Antibody Fv recognition of a Solibacillus ATP-binding protein

Target: MKRMVLFTIGPTHSGKSSFARKLEQELEQVVVLDQDLQAEFLNAHYEKLVPQTGPNLLKFMLSETLLRYAIEKTAYHLILCNSNIYLAPRQQLLERFFPSEQFVRVFVYFDVPEATLLARIEQTLRDTKLFRDPNFTYEELLQSQLPQIDPPFSDEADYLLTVNGMTNFKQLIEEINEIIQKECSL

Starting Fv, each chain numbered sequentially (residues marked HC or LC are the binder's, all others the target's): VH: EVKLEESGGGLVQPGGSMKLSCVASGIKFKNYIVSWVRQSPEKGLEWVAEINMRINGYATHYAASVKGRFTISRDDSKSSVYLQMNNLRPEDTGIYYCTTEPPERYIFQYWGQGTSLTVSS VL: DIVLTQSPASLAVSLGQRATISCRASESLRFFNLDSRNWFQQRPGQPPKLLIYALRYLYSGVPARFSGSGSGTDFSLNIHPMEEDDTAMYFCQQSLEYPYTFGGGTKLEIK

Computed backbone of the complex, before any changes:
């Protein structure tokens, strides 16, 4: 019986985390692995071990350990909730951990127009103008990400689902559940 | 069309100082991590210093061989990075390149043509 | 510090044949979705140019006759078929942890 692995792909404020949390809540056999949660844990409790700049090697090591446990010791369908905007990291994960004999590979690409992303960030800034300031950081992050995105090719995974600002998450989750029923049935 | 242009190299005596500059065009410079990499026949290619983006507090990092003597800085309004080099030694002789990394990709993507530094009496 | 050991130091290859350059890292260059097994080309009088990143991915504009492969801490650059423009120095490189390091280089020329 195959399991599903699902990569969320997209820049900040594209809706990836909201989607992943909703999918995990609605499907019992799904677990989200979110690298940002590991970064938050390390920053809150092990700040002295976190490198100030350069690759956060400790984060990558913990992420690999958690992924190996989820694959080897559980039967859950897995959601890798990260930006995943670069080609080589996506492909390296698929090759190392998700052989096509054992996993149905699903990409959900959040192809949200830049104007929509900027409006989401700016609405947050307008709502918090009296309290200056973390939202300037998100605009800078978005501007650094957008020119670097490697949009996924349709043949990188078994399924490529594209999300824009108009996509209803309920419909998307139903589509994913249909993929699970078709490819990963008991 | 991305272009990085280094300047400020030349001949200097041991114990002297020199300031290198690198000016970028064709990219949004503020969205890149910037490093200096030097090359000599004796040591080959050697990473020297890095300065991060504003979003990461312009954090800096230095090779042990230059820490305390070299200071990297940047001016995003001028699309420029600088390397202030003090207490220069013959071992600092080489060609100095500026190079840029996109965020969270960890590759030296764009390179300048280099500027030559000779530290000799 | 992560040490990168290249071999050979010099290599001469006939036009149309295969050139293979090897690199060995003193520790793993890969964790989770980060792979820092990179190759640079430097033609005479020019700066280094990114050729291959993350073991096997060709940088933009690099011809398909270049390829990378490897297992664990050992990785290789292959050029096939060898062309005149491929006469250059080649360096392996890592950006996994500070200080970022380069291999000692391989001089590749036409036999």
């Amino acid at each position: 019986m195959k399991r599903m692995v699902l990569f969320t792909i997209g820049p900040t404020h594209s809706g990836k985390s909201s989607f992943a949390r909703k999918l995990e809540q609605e499907l019992e056999q799904v677990v989200v692995l979110d690298q940002d949660l590991q970064a938050e844990f390390l920053n809150a409790h092990y700040e002295k071990l976190v490198p100030q700049t350069g690759p956060n090697l400790l984060k990558f090591m913990l992420s690999e350990t958690l992924l190996r446990y989820a694959i080897e010791k559980t039967a859950y369908h897995l959601i890798l909730c990260n930006s995943n905007i670069y080609l080589a990291p996506r492909q390296q994960l698929l090759e190392r951990f998700f052989p096509s004999e054992q996993f149905v590979r699903v990409f959900v690409y959040f192809d949200v127009p830049e104007a929509t992303l900027l409006a989401r960030i700016e609405q947050t800034l307008r709502d918090t103008k009296l309290f200056r300031d973390p939202n300037f950081t998100y605009e800078e992050l978005l501007q650094s990400q957008l020119p670097q995105i490697d949009p996924p090719f349709s043949d990188e995974a078994d399924y490529l689902l594209t999300v824009n600002g108009m996509t209803n998450f309920k419909q998307l989750i139903e589509e994913i559940n249909e993929i699970i029923q078709k490819e990963c049935s008991l | 069309e991305v272009k990085l242009e280094e300047s400020g190299g030349g001949l200097v005596q041991p114990g002297g100082s020199m300031k290198l500059s690198c000016v970028a065009s064709g990219i949004k410079f503020k969205n890149y991590i910037v490093s200096w990499v030097r090359q000599s026949p004796e040591k080959g290619l050697e990473w020297v210093a890095e300065i991060n983006m504003r979003i990461n507090g312009y954090a800096t990092h230095y090779a042990a061989s230059v820490k305390g003597r070299f200071t990297i800085s940047r001016d995003d309004s001028k699309s420029s990075v600088y390397l202030q080099m003090n207490n220069l030694r013959p071992e600092d002789t080489g060609i100095y390149y500026c190079t840029t990394e996109p965020p969270e990709r960890y590759i030296f993507q764009y390179w300048g043509q280099g500027t030559s530094l000779t530290v000799s009496s | 510090d992560i040490v990168l050991t290249q071999s050979p130091a010099s290599l001469a290859v006939s036009l149309g044949q295969r050139a293979t350059i090897s690199c060995r890292a003193s520790e793993s260059l890969r964790f989770f979705n980060l792979d820092s097994r990179n190759w640079f080309q430097q033609r005479p009088g020019q700066p280094p140019k990114l050729l291959i990143y993350a073991l096997r991915y060709l940088y933009s504009g690099v011809p398909a006759r270049f390829s990378g492969s490897g297992s664990g801490t050992d990785f290789s650059l292959n050029i096939h078929p060898m062309e005149e423009d491929d006469t250059a120095m080649y360096f392996c490189q890592q950006s996994l942890e500070y200080p970022y390091t380069f291999g000692g280089g391989t001089k590749l020329e036409i036999k």

All structures and changes in binding were computed, not measured.

1. The first step put leucine in place of HC Pro102 and histidine in place of HC Arg105, both in CDR-H3, and glycine in place of LC Phe32 in CDR-L1. Predicted affinity was left far lower, and the starting design remained the reference. HC Pro102 had touched Gln148, HC Arg105 had paired with Asp150, and LC Phe32 had nestled among helical residues including Phe60, Leu67 and Leu93. Glycine could hardly fill that space, but the variant had no reliable pose and the loss could not be apportioned.

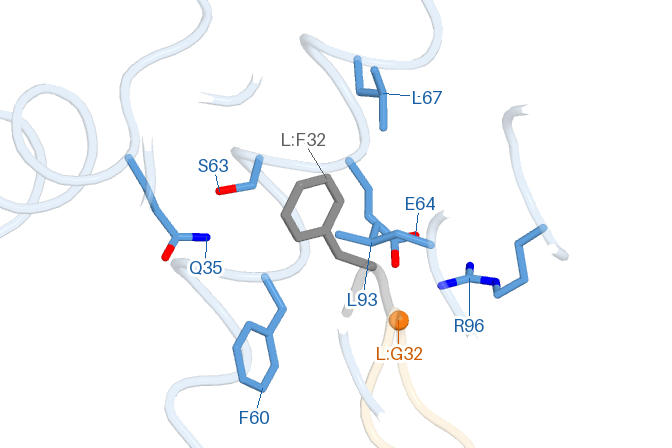
Glycine in place of LC Phe32 near Phe60, Leu67 and Leu93, with the old side chain gray, the new residue orange and target residues blue. Each close-up shows one of several predicted models, with close polar atoms joined by dashes; a bond that most other predictions lack is treated as absent in the text.

2. Carrying threonine in place of LC Arg30 (CDR-L1), tyrosine in place of LC Leu96 and leucine in place of LC Tyr100 (both CDR-L3), the binder was essentially unchanged in predicted binding. Threonine removed a positive charge beside Arg96 but also gave up packing against it. The new tyrosine met Leu57 as leucine had, and only a grazing contact with Gly54 and Pro55 was lost at LC position 100. The reference stood.

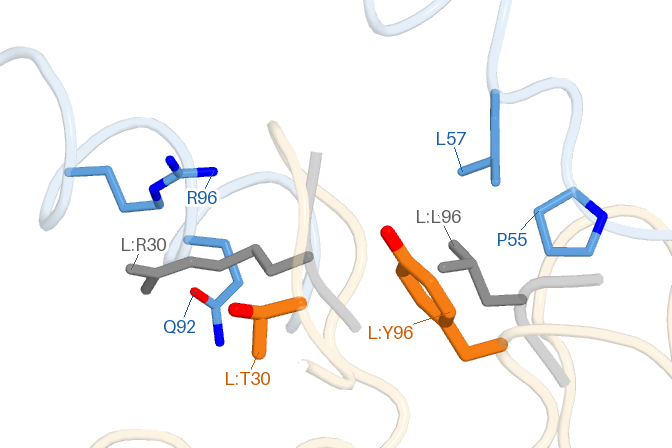
Tyrosine in place of LC Leu96 and threonine in place of LC Arg30, with Leu57 and Arg96.

3. With glycine alone in place of HC Arg105, the modelled interaction suffered badly, and the change was dropped. Arginine had lain against Tyr86 while forming a salt bridge to Asp150. Glycine could do neither and may also have loosened CDR-H3; no dependable pose emerged.

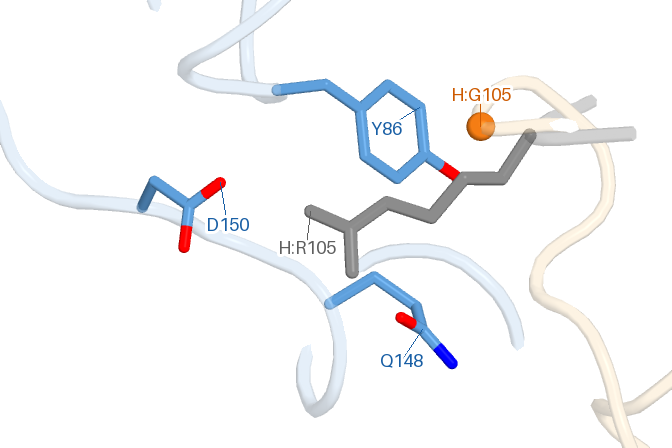
Glycine in place of HC Arg105, with Tyr86, Gln148 and Asp150.

4. With leucine in place of HC Tyr32 (CDR-H1), threonine in place of HC Pro103 and phenylalanine in place of HC Tyr106 (both CDR-H3), computed affinity decreased sharply. HC Tyr32 had hydrogen-bonded to Gln148, which a leucine side chain cannot do. HC Pro103 had contacted Tyr86 and Ser144, and HC Tyr106 had rested on Pro55. The variant could not be placed with confidence, no single cause was established, and the reference was retained.

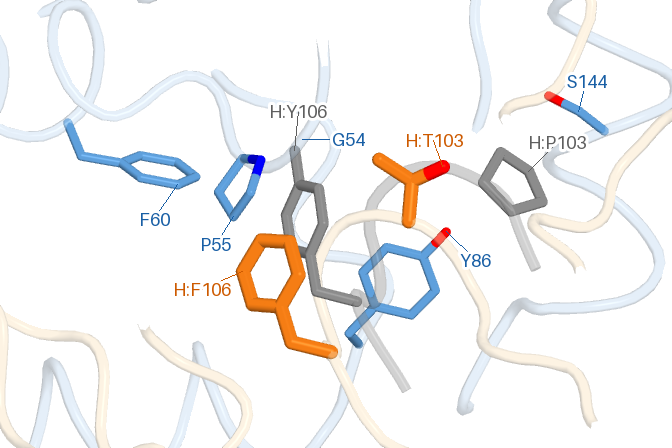
Threonine in place of HC Pro103 and phenylalanine in place of HC Tyr106, with Pro55, Tyr86 and Ser144.

5. Taken alone, leucine in place of HC Pro103 gave tighter predicted binding and supplied a new reference. The backbone hydrogen bond to Tyr86 survived, though packing on Ser144 lapsed. Elsewhere, HC Arg105 gained a hydrogen bond to Gln148 and HC Asn52 reached Thr53, while HC Asn31 lost its bond to Gln143. Since leucine added no contact itself, removing proline's ring may have let the loop settle differently.

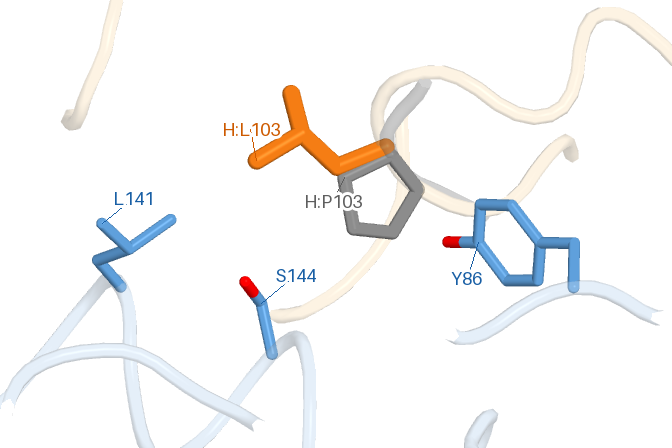
Leucine in place of HC Pro103, with Tyr86, Leu141 and Ser144.

6. Isoleucine in place of HC Lys30 (CDR-H1), lysine in place of HC Arg54 (CDR-H2) and asparagine in place of HC Tyr106 left expected affinity much lower, and none was kept. The new lysine preserved the salt bridge to Glu140 but packed on Asp133, Asn135 and Phe136 instead. Isoleucine lost a faint contact with Gln143. The small, polar asparagine scarcely reached Pro55, a plausible but unisolated cost.

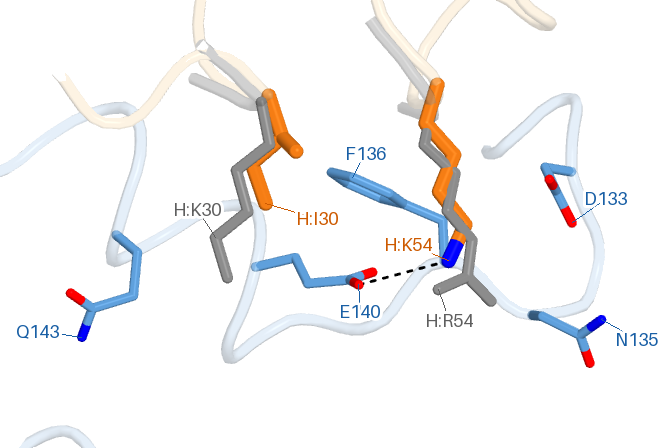
Lysine in place of HC Arg54 and isoleucine in place of HC Lys30, with Phe136, Glu140 and Gln143.

7. Carrying valine in place of both HC Leu103 and LC Ala54, and arginine in place of LC Tyr57, the binder was severely impaired in predicted binding. The two LC positions, in CDR-L2, had faced a helix: the alanine backbone bonded to Gln92, and the tyrosine covered Ala88 and Gln91. HC Leu103 had bonded to Tyr86. Branched valines might have crowded these backbone bonds, but without a credible pose this remained conjecture. The reference stayed.

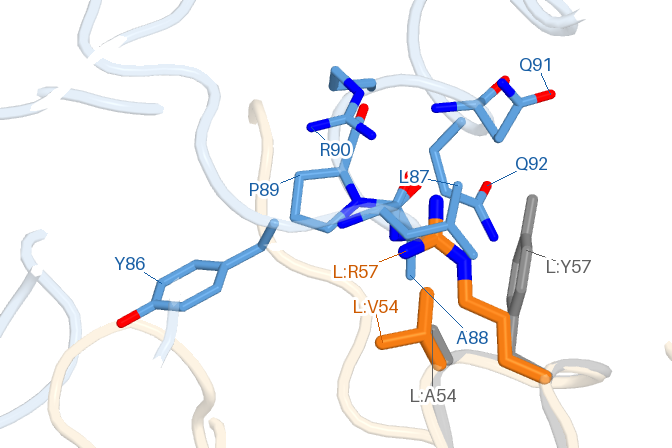
Arginine in place of LC Tyr57 and valine in place of LC Ala54, laid onto the earlier design's pose beside Ala88, Gln91 and Gln92.

8. With tyrosine in place of LC Asp35 in CDR-L1, the computed interaction suffered, and the change was set aside. Both residues packed on Gln92, but LC Arg30 lost contact with Arg96, and HC Asn52 with Thr53. The bulky ring may have shifted the binder's seating.

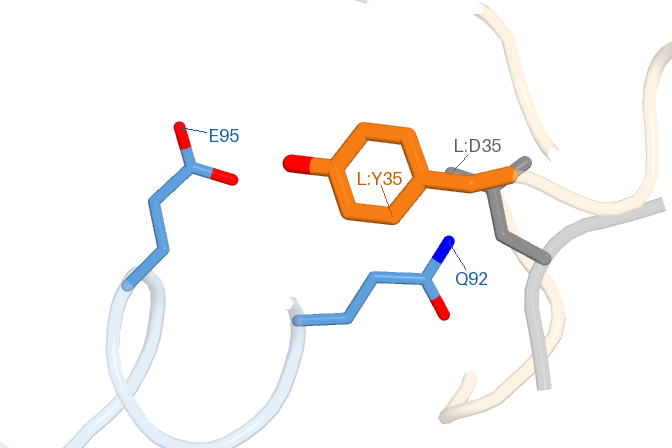
Tyrosine in place of LC Asp35, with Gln92 and Glu95.

9. With asparagine in place of HC Tyr32, histidine in place of HC Asn56 (CDR-H2) and glutamate in place of LC Tyr57, predicted affinity fell steeply, so the reference held. The tyrosines had engaged Gln148 and the Ala88–Gln91 surface, whereas HC Asn56 had only brushed Asp133. Losing the rings, or bringing an acid near Glu95, could have contributed, but no trustworthy pose was available to decide.

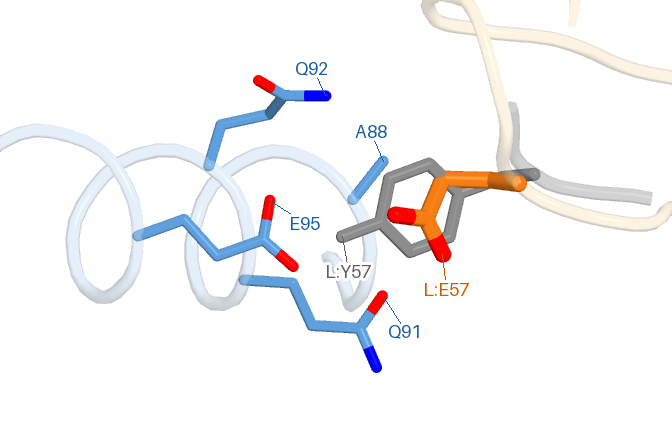
Glutamate in place of LC Tyr57, with Ala88, Gln91 and Glu95.

10. By prediction, the variant with isoleucine in place of HC Asn31 (CDR-H1) bound about as tightly as the reference, and it was not adopted. The nonpolar side chain kept Ser144 and added packing on Gln143, perhaps offset by HC Asn52 leaving Thr53.

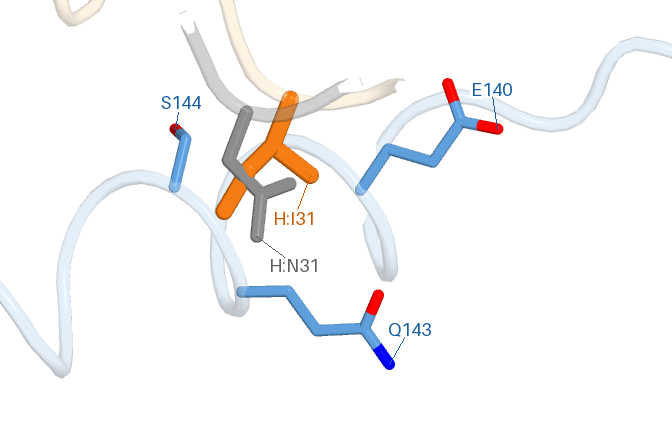
Isoleucine in place of HC Asn31, with Gln143 and Ser144.

11. Tyrosine in place of LC Phe31 (CDR-L1) left modelled affinity about where it was, and the reference continued. The ring still covered Leu57 and Met61 and also reached Phe60. This hydrophobic patch apparently tolerated the hydroxyl, which found no hydrogen-bond partner on the target.

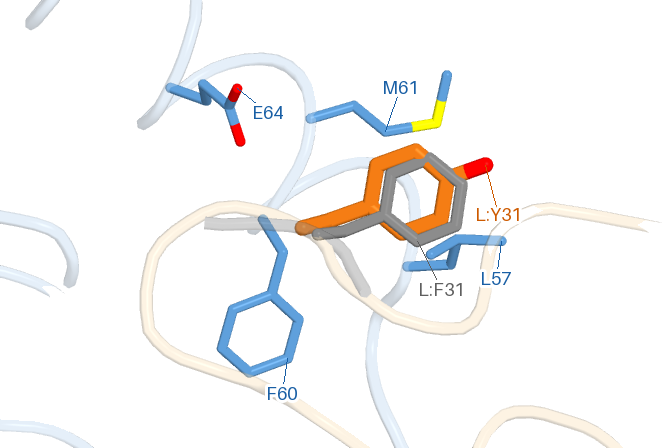
Tyrosine in place of LC Phe31, with Leu57, Phe60 and Met61.

12. Carrying isoleucine in place of HC Asn31, methionine in place of HC Ile55 (CDR-H2) and tyrosine in place of LC Phe31, the binder improved in predicted binding and became the reference. Methionine kept the contacts with Phe136 and Leu141 and added packing and a backbone hydrogen bond at Glu140, although HC Tyr32 lost its bond to Gln148. The other two changes repeated the contacts they had made singly, without benefit then. This pointed to the longer, flexible methionine, either itself or in combination with them.

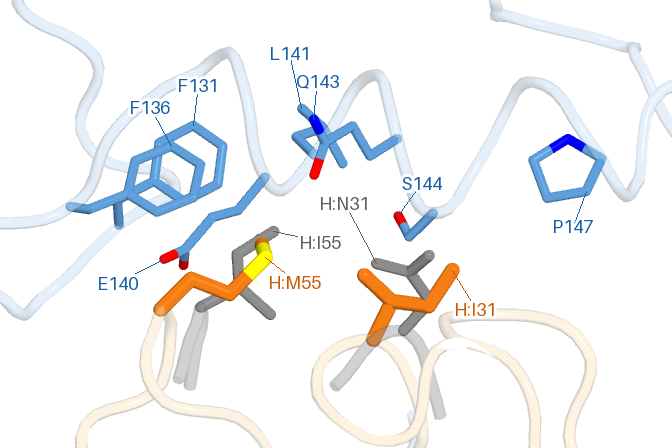
Methionine in place of HC Ile55 and isoleucine in place of HC Asn31, with Phe136, Glu140, Leu141 and Gln143.

13. With glutamine in place of LC Asp35, the computed interaction was largely unaffected, and aspartate was retained. Glutamine packed on Gln92 but lacked the hydrogen bond that aspartate made in this reference. Neither that bond nor the negative charge therefore seemed essential.

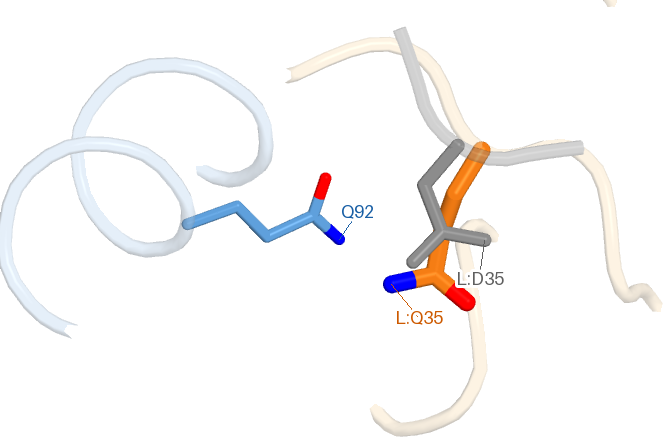
Glutamine in place of LC Asp35, with Gln92.

14. With methionine in place of HC Tyr106, leucine in place of LC Arg30 and glutamine in place of LC Glu97 (CDR-L3), predicted affinity increased, and all three changes were kept. Methionine maintained the packing on Pro55, and glutamine made fuller contact with Leu57. Leucine removed the like charge beside Arg96 while, unlike the earlier threonine, still packing against it. HC Glu104 took over hydrogen bonding to Tyr86 from HC Leu103. No change could be credited individually.

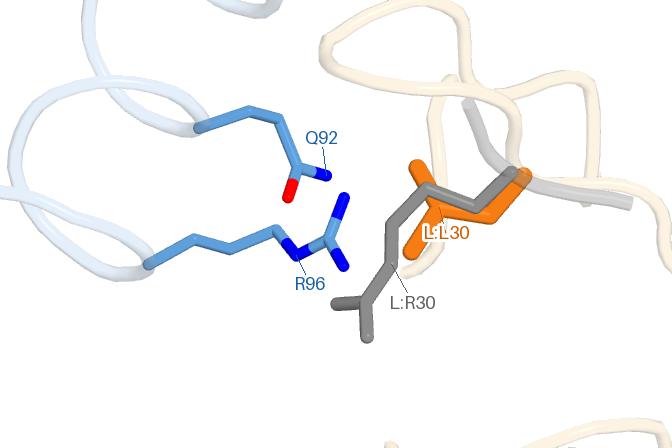
Leucine in place of LC Arg30, with Gln92 and Arg96.

The last variant was the best overall, with a confidently modelled interface and far stronger predicted binding than the start. It carried HC Ile31, Met55, Leu103 and Met106, and LC Leu30, Tyr31 and Gln97.

Final Fv: VH: EVKLEESGGGLVQPGGSMKLSCVASGIKFKIYIVSWVRQSPEKGLEWVAEINMRMNGYATHYAASVKGRFTISRDDSKSSVYLQMNNLRPEDTGIYYCTTEPLERMIFQYWGQGTSLTVSS VL: DIVLTQSPASLAVSLGQRATISCRASESLLYFNLDSRNWFQQRPGQPPKLLIYALRYLYSGVPARFSGSGSGTDFSLNIHPMEEDDTAMYFCQQSLQYPYTFGGGTKLEIK

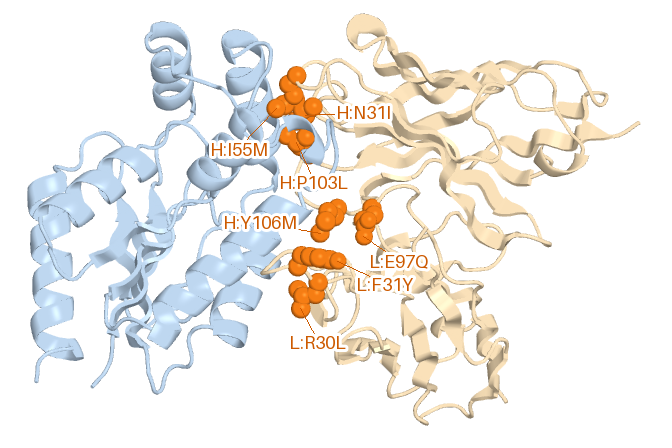
The final complex, with the target pale blue, the binder pale orange and side chains differing from the start as orange spheres.

The predictions favored aromatic rings at LC positions 31 and 32, against the hydrophobic surface around Leu57, Phe60 and Leu93, and at LC position 57, over Ala88. They favored arginine at HC position 105, beside Tyr86 and Gln148, and leucine over proline at HC position 103. With support only from combined changes, they also favored methionine at HC positions 55 and 106, against Leu141 and Pro55, and an uncharged side chain at LC position 30 that still reached Arg96.

The clearest things to avoid were glycine at HC position 105 and a bulky ring at LC position 35, where aspartate or glutamine sufficed. Replacing HC Tyr32, LC Phe32 or LC Tyr57 always accompanied large predicted losses, though none was tested alone.